# Antibody Fv design against ribosomal protein uL29

The target was uL29, a protein of the large ribosomal subunit, from Katanobacteria.

Target sequence: MDKIDDLRKQNADKLRLELESSRKEFVESRFSVLSGKGKNTSILKKLKKNIARIKTVLNEKEVIDEQKTS

Starting Fv: VH: QVQLVQSGAEVKKPGSSVKVSCKASGGSFSNGIHGWVRQAPGQGLEWVGSVFPNRGKTNYARKFQGRVTITADKSSNIAYMELTSLRFEDTAVYYCARVEVLTDARTGVPLGYGMGVWGQGTTVTVSS VL: QSALTQPPSASGSPGQSVTISCTGTYNDDDDDEDESWYQQHAGKVPKLMIFEVDFRASGVPDRFSGSKSGNTASLTVSGLQAEDEADYYCSSLKILALKVVFGGGTKLTVL

Predicted starting complex, target first:
């Protein structure tokens, strides 16, 4: 089962919160690596992929919602 | 509000050197990436190099490697760019700019990075 | 090494939409890369408009939007106004490398 399929089951508001949390972690992790305190660059790749998946699912839900009238 | 104030215009002869300063005020100097970007008359933006004062880390565009030195003085919050062996084609406006973490104004959540603060520019003219 | 290719010019009439493209040279799934757009009016310093592909910087009107598909980032300016006439630069920022790349710039003319 793909992680993206699990994301599709969640409502948009929850996904937006997950997106915010993932972006915060990504920005903080990148700064930690830059500052010489973080050594694990593999987390950056995982976070970037997860952010992309969440954005894809949110875009899918917004397109579907726009096609539904009243 | 964060501001970057640069040193004044310079007129230099070919083969000489120039050192431009960029004083940061009202912000976190050490935790920013300080970039130098130049723009020749009628031309586009060209990155010269950057410094991260926290670790003293630098990187330079390959075109300038060996001629540029970028430094930072954390005690005074001043970044410097020195360009040596000046040529006529080095005539440009030289900007300092700071890469910042950009946040959601409402929530404070970090969203990404960008060059959000720019100095006023320093015109360097290389002329005989 | 990376190059960002922009059209040298773009134009539109007031109220229309214009999209400016920015195509990278190659290998762009770098986890260290942030993409951004800058506006520069004649004689002025550049201003950050869009960061991280599609976020508007503080104070940037909603009519400016960013997107990316494959190796091409796009800036769309809708509801064109005379004040939008400026040069626009895309940029790639590699944070861990302290490296910045700019596109060649696009002169946007409002007819």

The site was mostly helical, running from E20 to G36 and from T41 to K55. It combined hydrophobic residues (F26, V27, F31, V33, L34, L44) with many basic ones, including R23, R30 and K48. Antibody residues carry the prefix H: or L: and are numbered sequentially along each chain, while target residues have no prefix.

All structures and effects on binding were computed from a model's assessment of the interface, and none was measured. Each mutant was built on the current lead, initially the starting Fv, and compared with it.

## The heavy-chain loops along the helix

Taken together, H:N54D/L:K94D appeared in the prediction to disfavor binding. Position H:54 only grazed S35 as either residue, and L:94 had no lasting target contact, so neither new carboxylate found a partner. Nearby, L:D31 gained a backbone hydrogen bond to K48 but left L44, and L:L96 came off R30. Extra negative charge alone did not seem to suit this basic site.

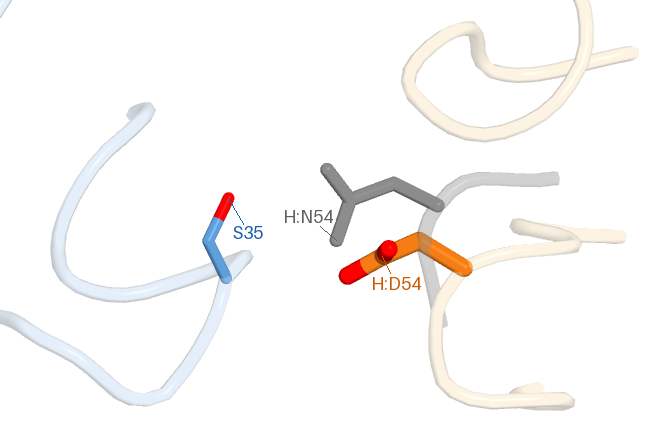
H:N54D beside S35, with the old side chain in gray, the new one in orange and the target in blue, as in all close-ups. In every panel, a dashed line is a polar contact in that particular model; the text counts only contacts that most of the models share.

For H:L111V, the predicted consequence for complex formation was a gain, and it became the current lead. The leucine in CDR-H3 had only brushed R23 and V27, whereas valine packed against R23. The shorter side chain probably let the loop sit more snugly, since H:V109 also reached K24. The light chain traded contacts, with L:D30 settling on L44 and K45 and L:D54 losing its salt bridge to K55.

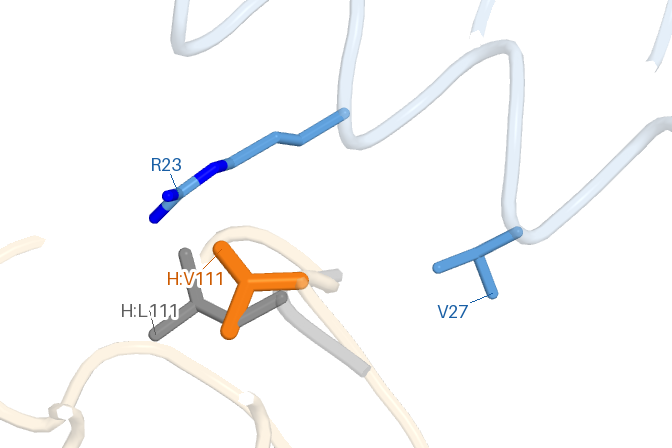
H:L111V with target residues R23 and V27.

The H:Y113K/L:D32S mutant's modelled grip on the target was much looser than before. H:Y113 had lain against V27 and R30 and hydrogen-bonded to the V27 backbone. Lysine kept only a glancing contact with V27, and H:P110 and H:V109 lost packing too. L:S32 added a backbone hydrogen bond to K48. Replacing a broad ring with a flexible cation near R30 was the likelier cause, though the mutations were not separated.

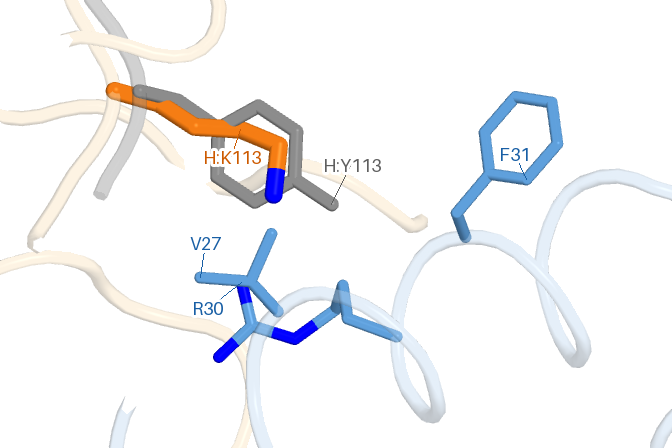
H:Y113K with V27, R30 and F31.

## Around R30 and the edges of the site

Under L:D32Y/L:L93W/L:I95Q, predicted affinity went down. L:Y32 made a backbone hydrogen bond to K48, and L:Q95 kept the isoleucine's packing on R30 while adding a hydrogen bond to it. Position L:93 stayed out of steady contact. However, L:L96 slipped off R30, L:D30 off L44 and H:V109 off K24, so the polar gains may have come at the expense of surrounding packing.

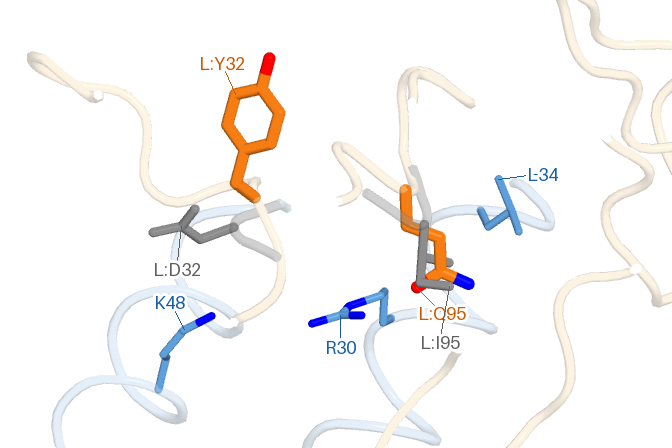
L:D32Y and L:I95Q with R30, L34 and K48.

Following H:R55F, computed binding was sharply reduced. This CDR-H2 arginine had packed on S35 and hydrogen-bonded to its backbone. Phenylalanine preserved the packing but could not make the bond, which suggested that the end of the helix wanted a polar partner. CDR-L1 also rearranged, as L:D30 left L44 and K45, L:D31 met K48, and L:D32 formed a salt bridge with R30.

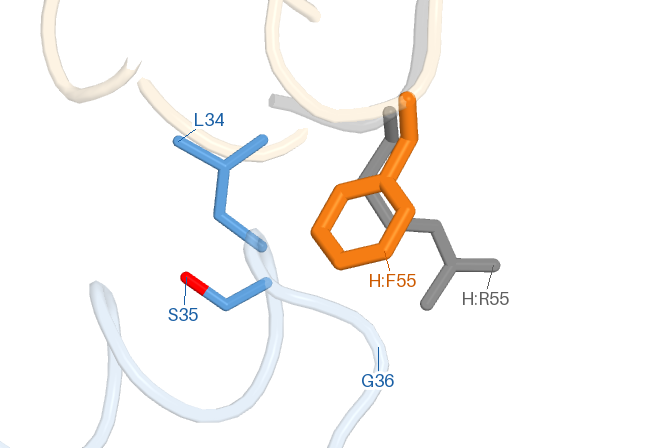
H:R55F with L34, S35 and G36.

When modelled, H:V109N/L:F55D neither clearly helped nor hurt binding. H:N109 replaced valine's packing on E20 and K24 with a hydrogen bond to E20. In CDR-L2, L:D55 exchanged phenylalanine's packing on R23 for salt bridges to R23 and K55. At this charged edge, polar contacts apparently stood in for nonpolar ones about evenly, and the current lead was retained.

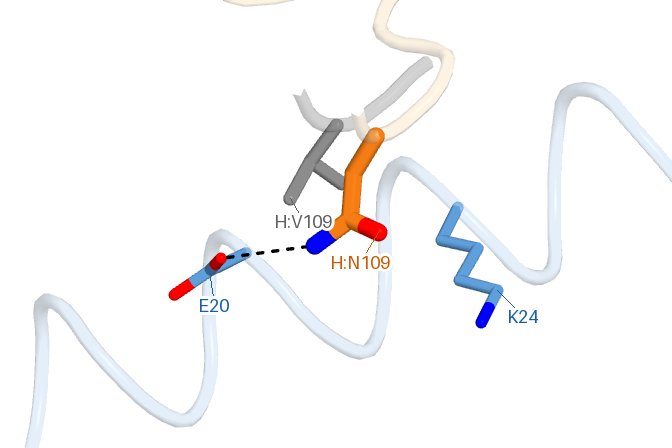
H:V109N with E20 and K24.

As a set, L:D29Q/L:I95E/L:L96Q appeared to disfavor predicted binding strongly. L:E95 lost the isoleucine's contact with R30 and formed no salt bridge in its place. L:Q96 still lay against R30, V33 and L34, but put a polar amide on a largely hydrophobic patch. L:29 merely shifted a faint contact from K48 to K45. Although L:L98 reached L34, making CDR-L3 more polar plausibly cost more than that returned.

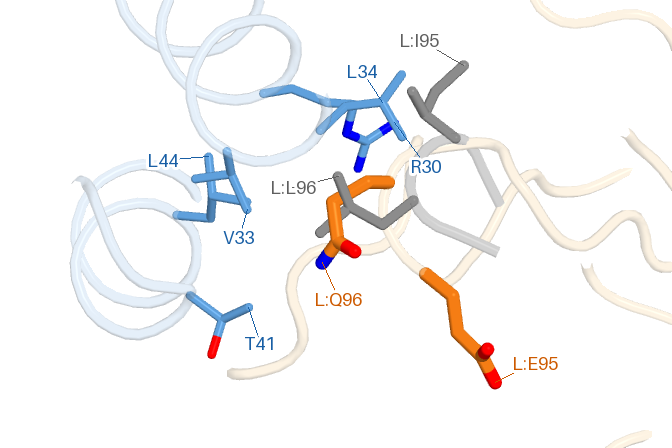
L:L96Q and L:I95E with R30, V33, L34, T41 and L44.

## The V27 face and its borders

H:Y113F/L:I95F brought a predicted gain in complex formation and became the current lead. H:F113 gave up the hydrogen bond to V27 but kept the ring against V27 and R30, so the hydroxyl looked dispensable. L:F95 extended the isoleucine's reach from R30 to F31 and L34. That wider hydrophobic coverage may have outweighed packing lost by H:F52, H:V101 and H:V109, although neither mutation was tested alone.

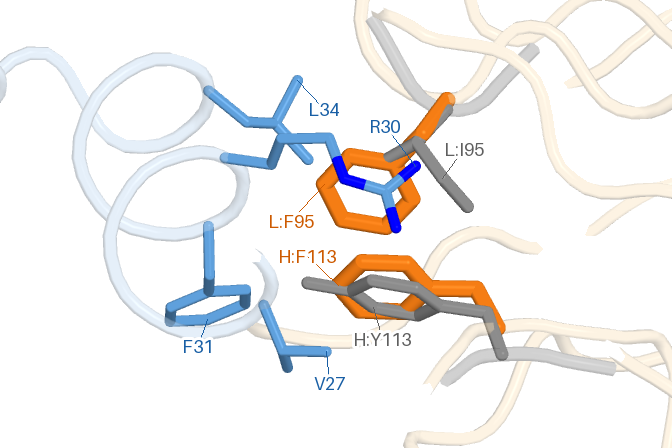
H:Y113F and L:I95F with V27, R30, F31 and L34.

The predicted hold of H:V109A/H:F113W/L:F55K on the target was looser than the current lead's. H:A109 still touched E20, and H:W113 added F26 to the V27 and R30 contacts. L:K55, however, replaced packing on R23 with a positive charge close to it, and L:D30 lost its backbone hydrogen bond to K48. Repulsion was a reasonable explanation, given that aspartate at L:55 had been tolerated, and tryptophan's own effect remained unresolved.

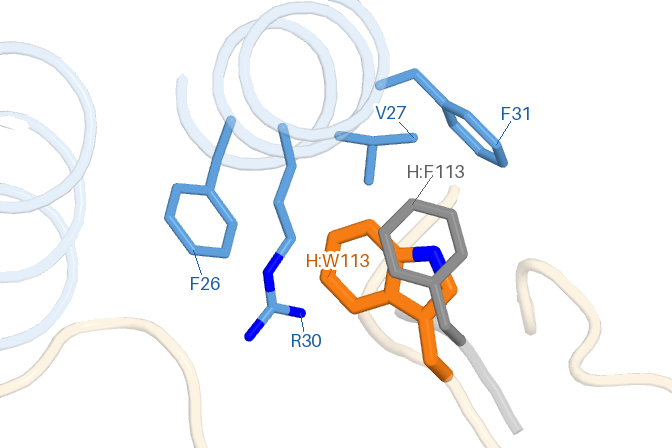
H:F113W with F26, V27, R30 and F31.

With H:V101L/H:A105E/H:V111L, computed affinity fell. H:L101 turned a marginal contact with V27 into real packing, while H:105 stayed clear of the target. Restoring leucine at H:111 loosened the contact with R23, consistent with the earlier preference for valine. L:E52 also lost a salt bridge to R23, though L:D54 regained one to K55.

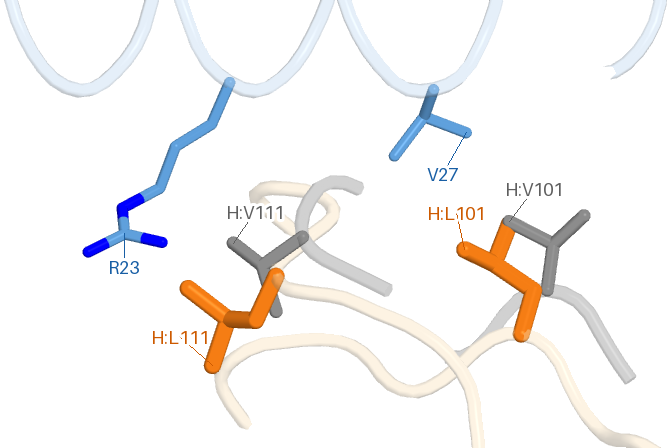
H:V111L and H:V101L with R23 and V27.

After H:N54Y/L:D30S, predicted binding was essentially unaltered, and the current lead stayed. H:Y54 packed on S35, which asparagine had only skimmed, while L:S30 lost the backbone hydrogen bond to K48. The two effects may have cancelled, or both may have been minor.

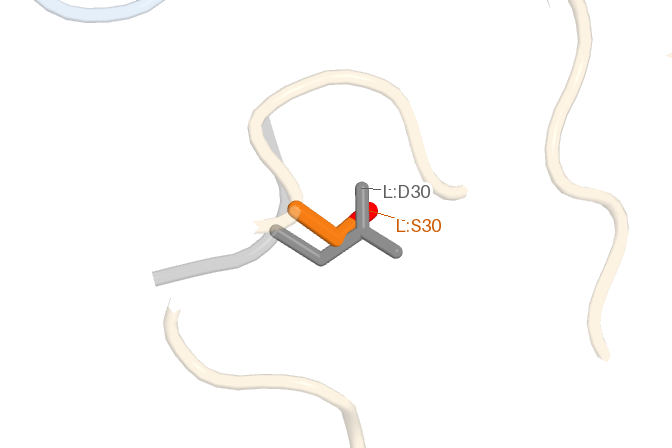
L:D30S, with no target residue near enough to be drawn.

Modelling indicated that H:I33Y/H:V109H hurt binding. In CDR-H1, tyrosine packed on L34 just as isoleucine had, and histidine at H:109 largely lost the contact with E20. H:V101 gained V27, but L:D31 left L44 and the salt bridge from L:E52 to R23 broke. Neither larger ring found a new partner, and their bulk may have disturbed the fit.

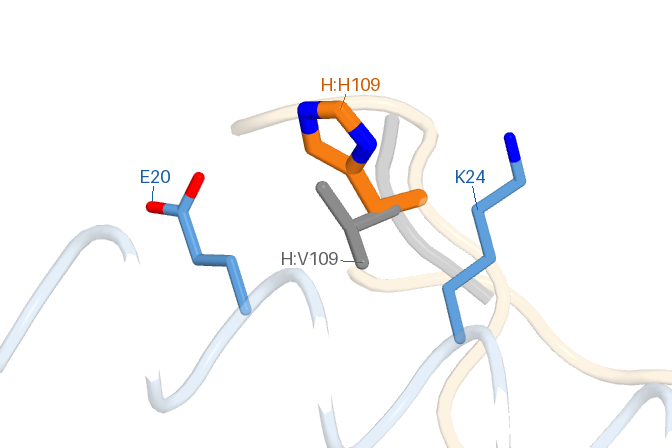
H:V109H with E20 and K24.

## CDR-L3 and the R30 to L34 patch

In combination, H:R55Q/L:D30E/L:F95Y appeared to favor predicted binding, and this mutant became the current lead. H:R55 had been bonded to the L34 backbone and packed on S35 and G36. Glutamine packed on S35 and bonded to its backbone, supplying a donor without a positive charge. L:E30 kept the backbone hydrogen bond to K48, and L:Y95 still covered R30, F31 and L34. New packing appeared elsewhere, with H:F52 on F31, H:V101 on V27 and L:L98 on L34, but no single mutation could be credited.

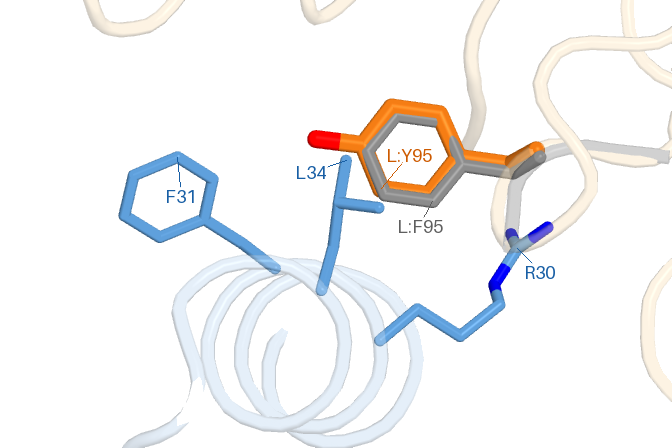
L:F95Y with R30, F31 and L34.

H:G112S/L:Y95S made no clear difference to predicted complex formation and was not carried forward. Position H:112 stayed at the fringe of V27 and R30. L:S95 surrendered nearly all the tyrosine's packing, and H:V111, L:L96 and L:L98 each lost a contact, while H:F113 picked up F31. The contacts did not explain why this cost so little, but a ring at L:95 was evidently not essential.

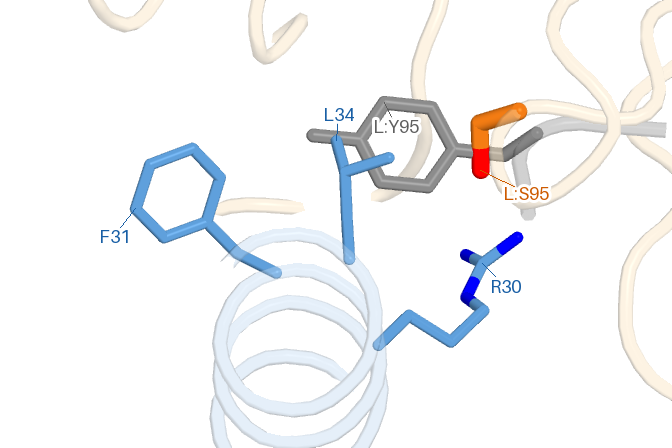
L:Y95S with R30, F31 and L34.

The L:Y95R/L:L98V mutant's computed grip was far looser than before, and the Fv shifted on the target. L:R95 abandoned R30, F31 and L34 and ended up near the like-charged K48, whereas L:V98 still packed on L34. H:F52 gained S35, but both it and H:N31 lost F31, and H:P110 lost K24. Since serine had been tolerated at L:95, arginine's charge and length were likelier culprits than the missing ring.

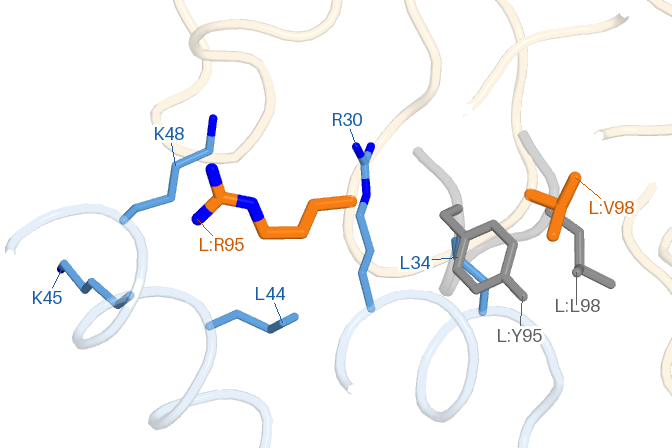
L:Y95R and L:L98V with R30, L34, L44, K45 and K48, the old binder overlaid on the new pose.

## The resulting interface

The best design carried H:R55Q/H:L111V/H:Y113F/L:D30E/L:I95Y relative to the start. It was predicted to bind far better than the starting Fv, with a confidently modelled interface.

Final Fv: VH: QVQLVQSGAEVKKPGSSVKVSCKASGGSFSNGIHGWVRQAPGQGLEWVGSVFPNQGKTNYARKFQGRVTITADKSSNIAYMELTSLRFEDTAVYYCARVEVLTDARTGVPVGFGMGVWGQGTTVTVSS VL: QSALTQPPSASGSPGQSVTISCTGTYNDDEDDEDESWYQQHAGKVPKLMIFEVDFRASGVPDRFSGSKSGNTASLTVSGLQAEDEADYYCSSLKYLALKVVFGGGTKLTVL

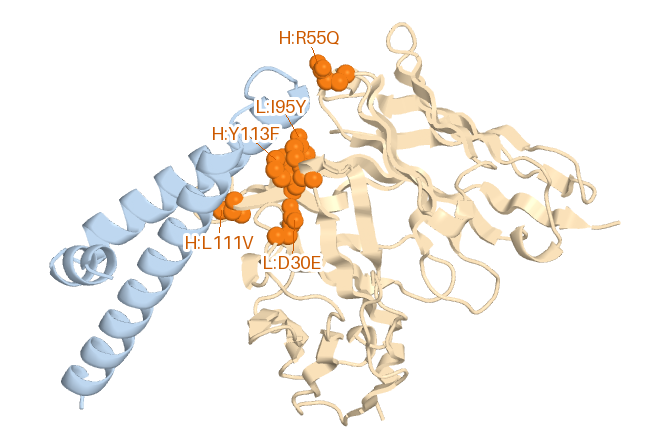
The whole final complex, with the target in pale blue, the Fv in pale orange and side chains that differ from the start as orange spheres.

## What the predictions favored

The predictions favored hydrophobic coverage of V27, F31, L34 and the stem of R30. That meant an aromatic ring at H:113, compact valine at H:111 against R23, and an uncharged residue at L:95, where phenylalanine and tyrosine both featured in improved mutants and serine was tolerated. H:I33, H:F52, H:V101, H:P110, L:L96 and L:L98 completed this surface.

Around it, the models preferred a hydrogen-bond donor such as glutamine at H:55 for the backbone near S35. Acidic residues paired with the target's arginines, L:D32 and L:D34 with R30 and L:E52 with R23, while H:109 and L:55 accepted polar partners for E20 and R23.

The changes to avoid were phenylalanine at H:55, positive charge at H:113, L:55 or L:95, and a more polar CDR-L3 carrying glutamate at L:95 and glutamine at L:96. Acids or bulky rings that found no new partner brought no predicted benefit. Only H:L111V and H:R55F were tested singly, so the other preferences remained inferences from combined mutations.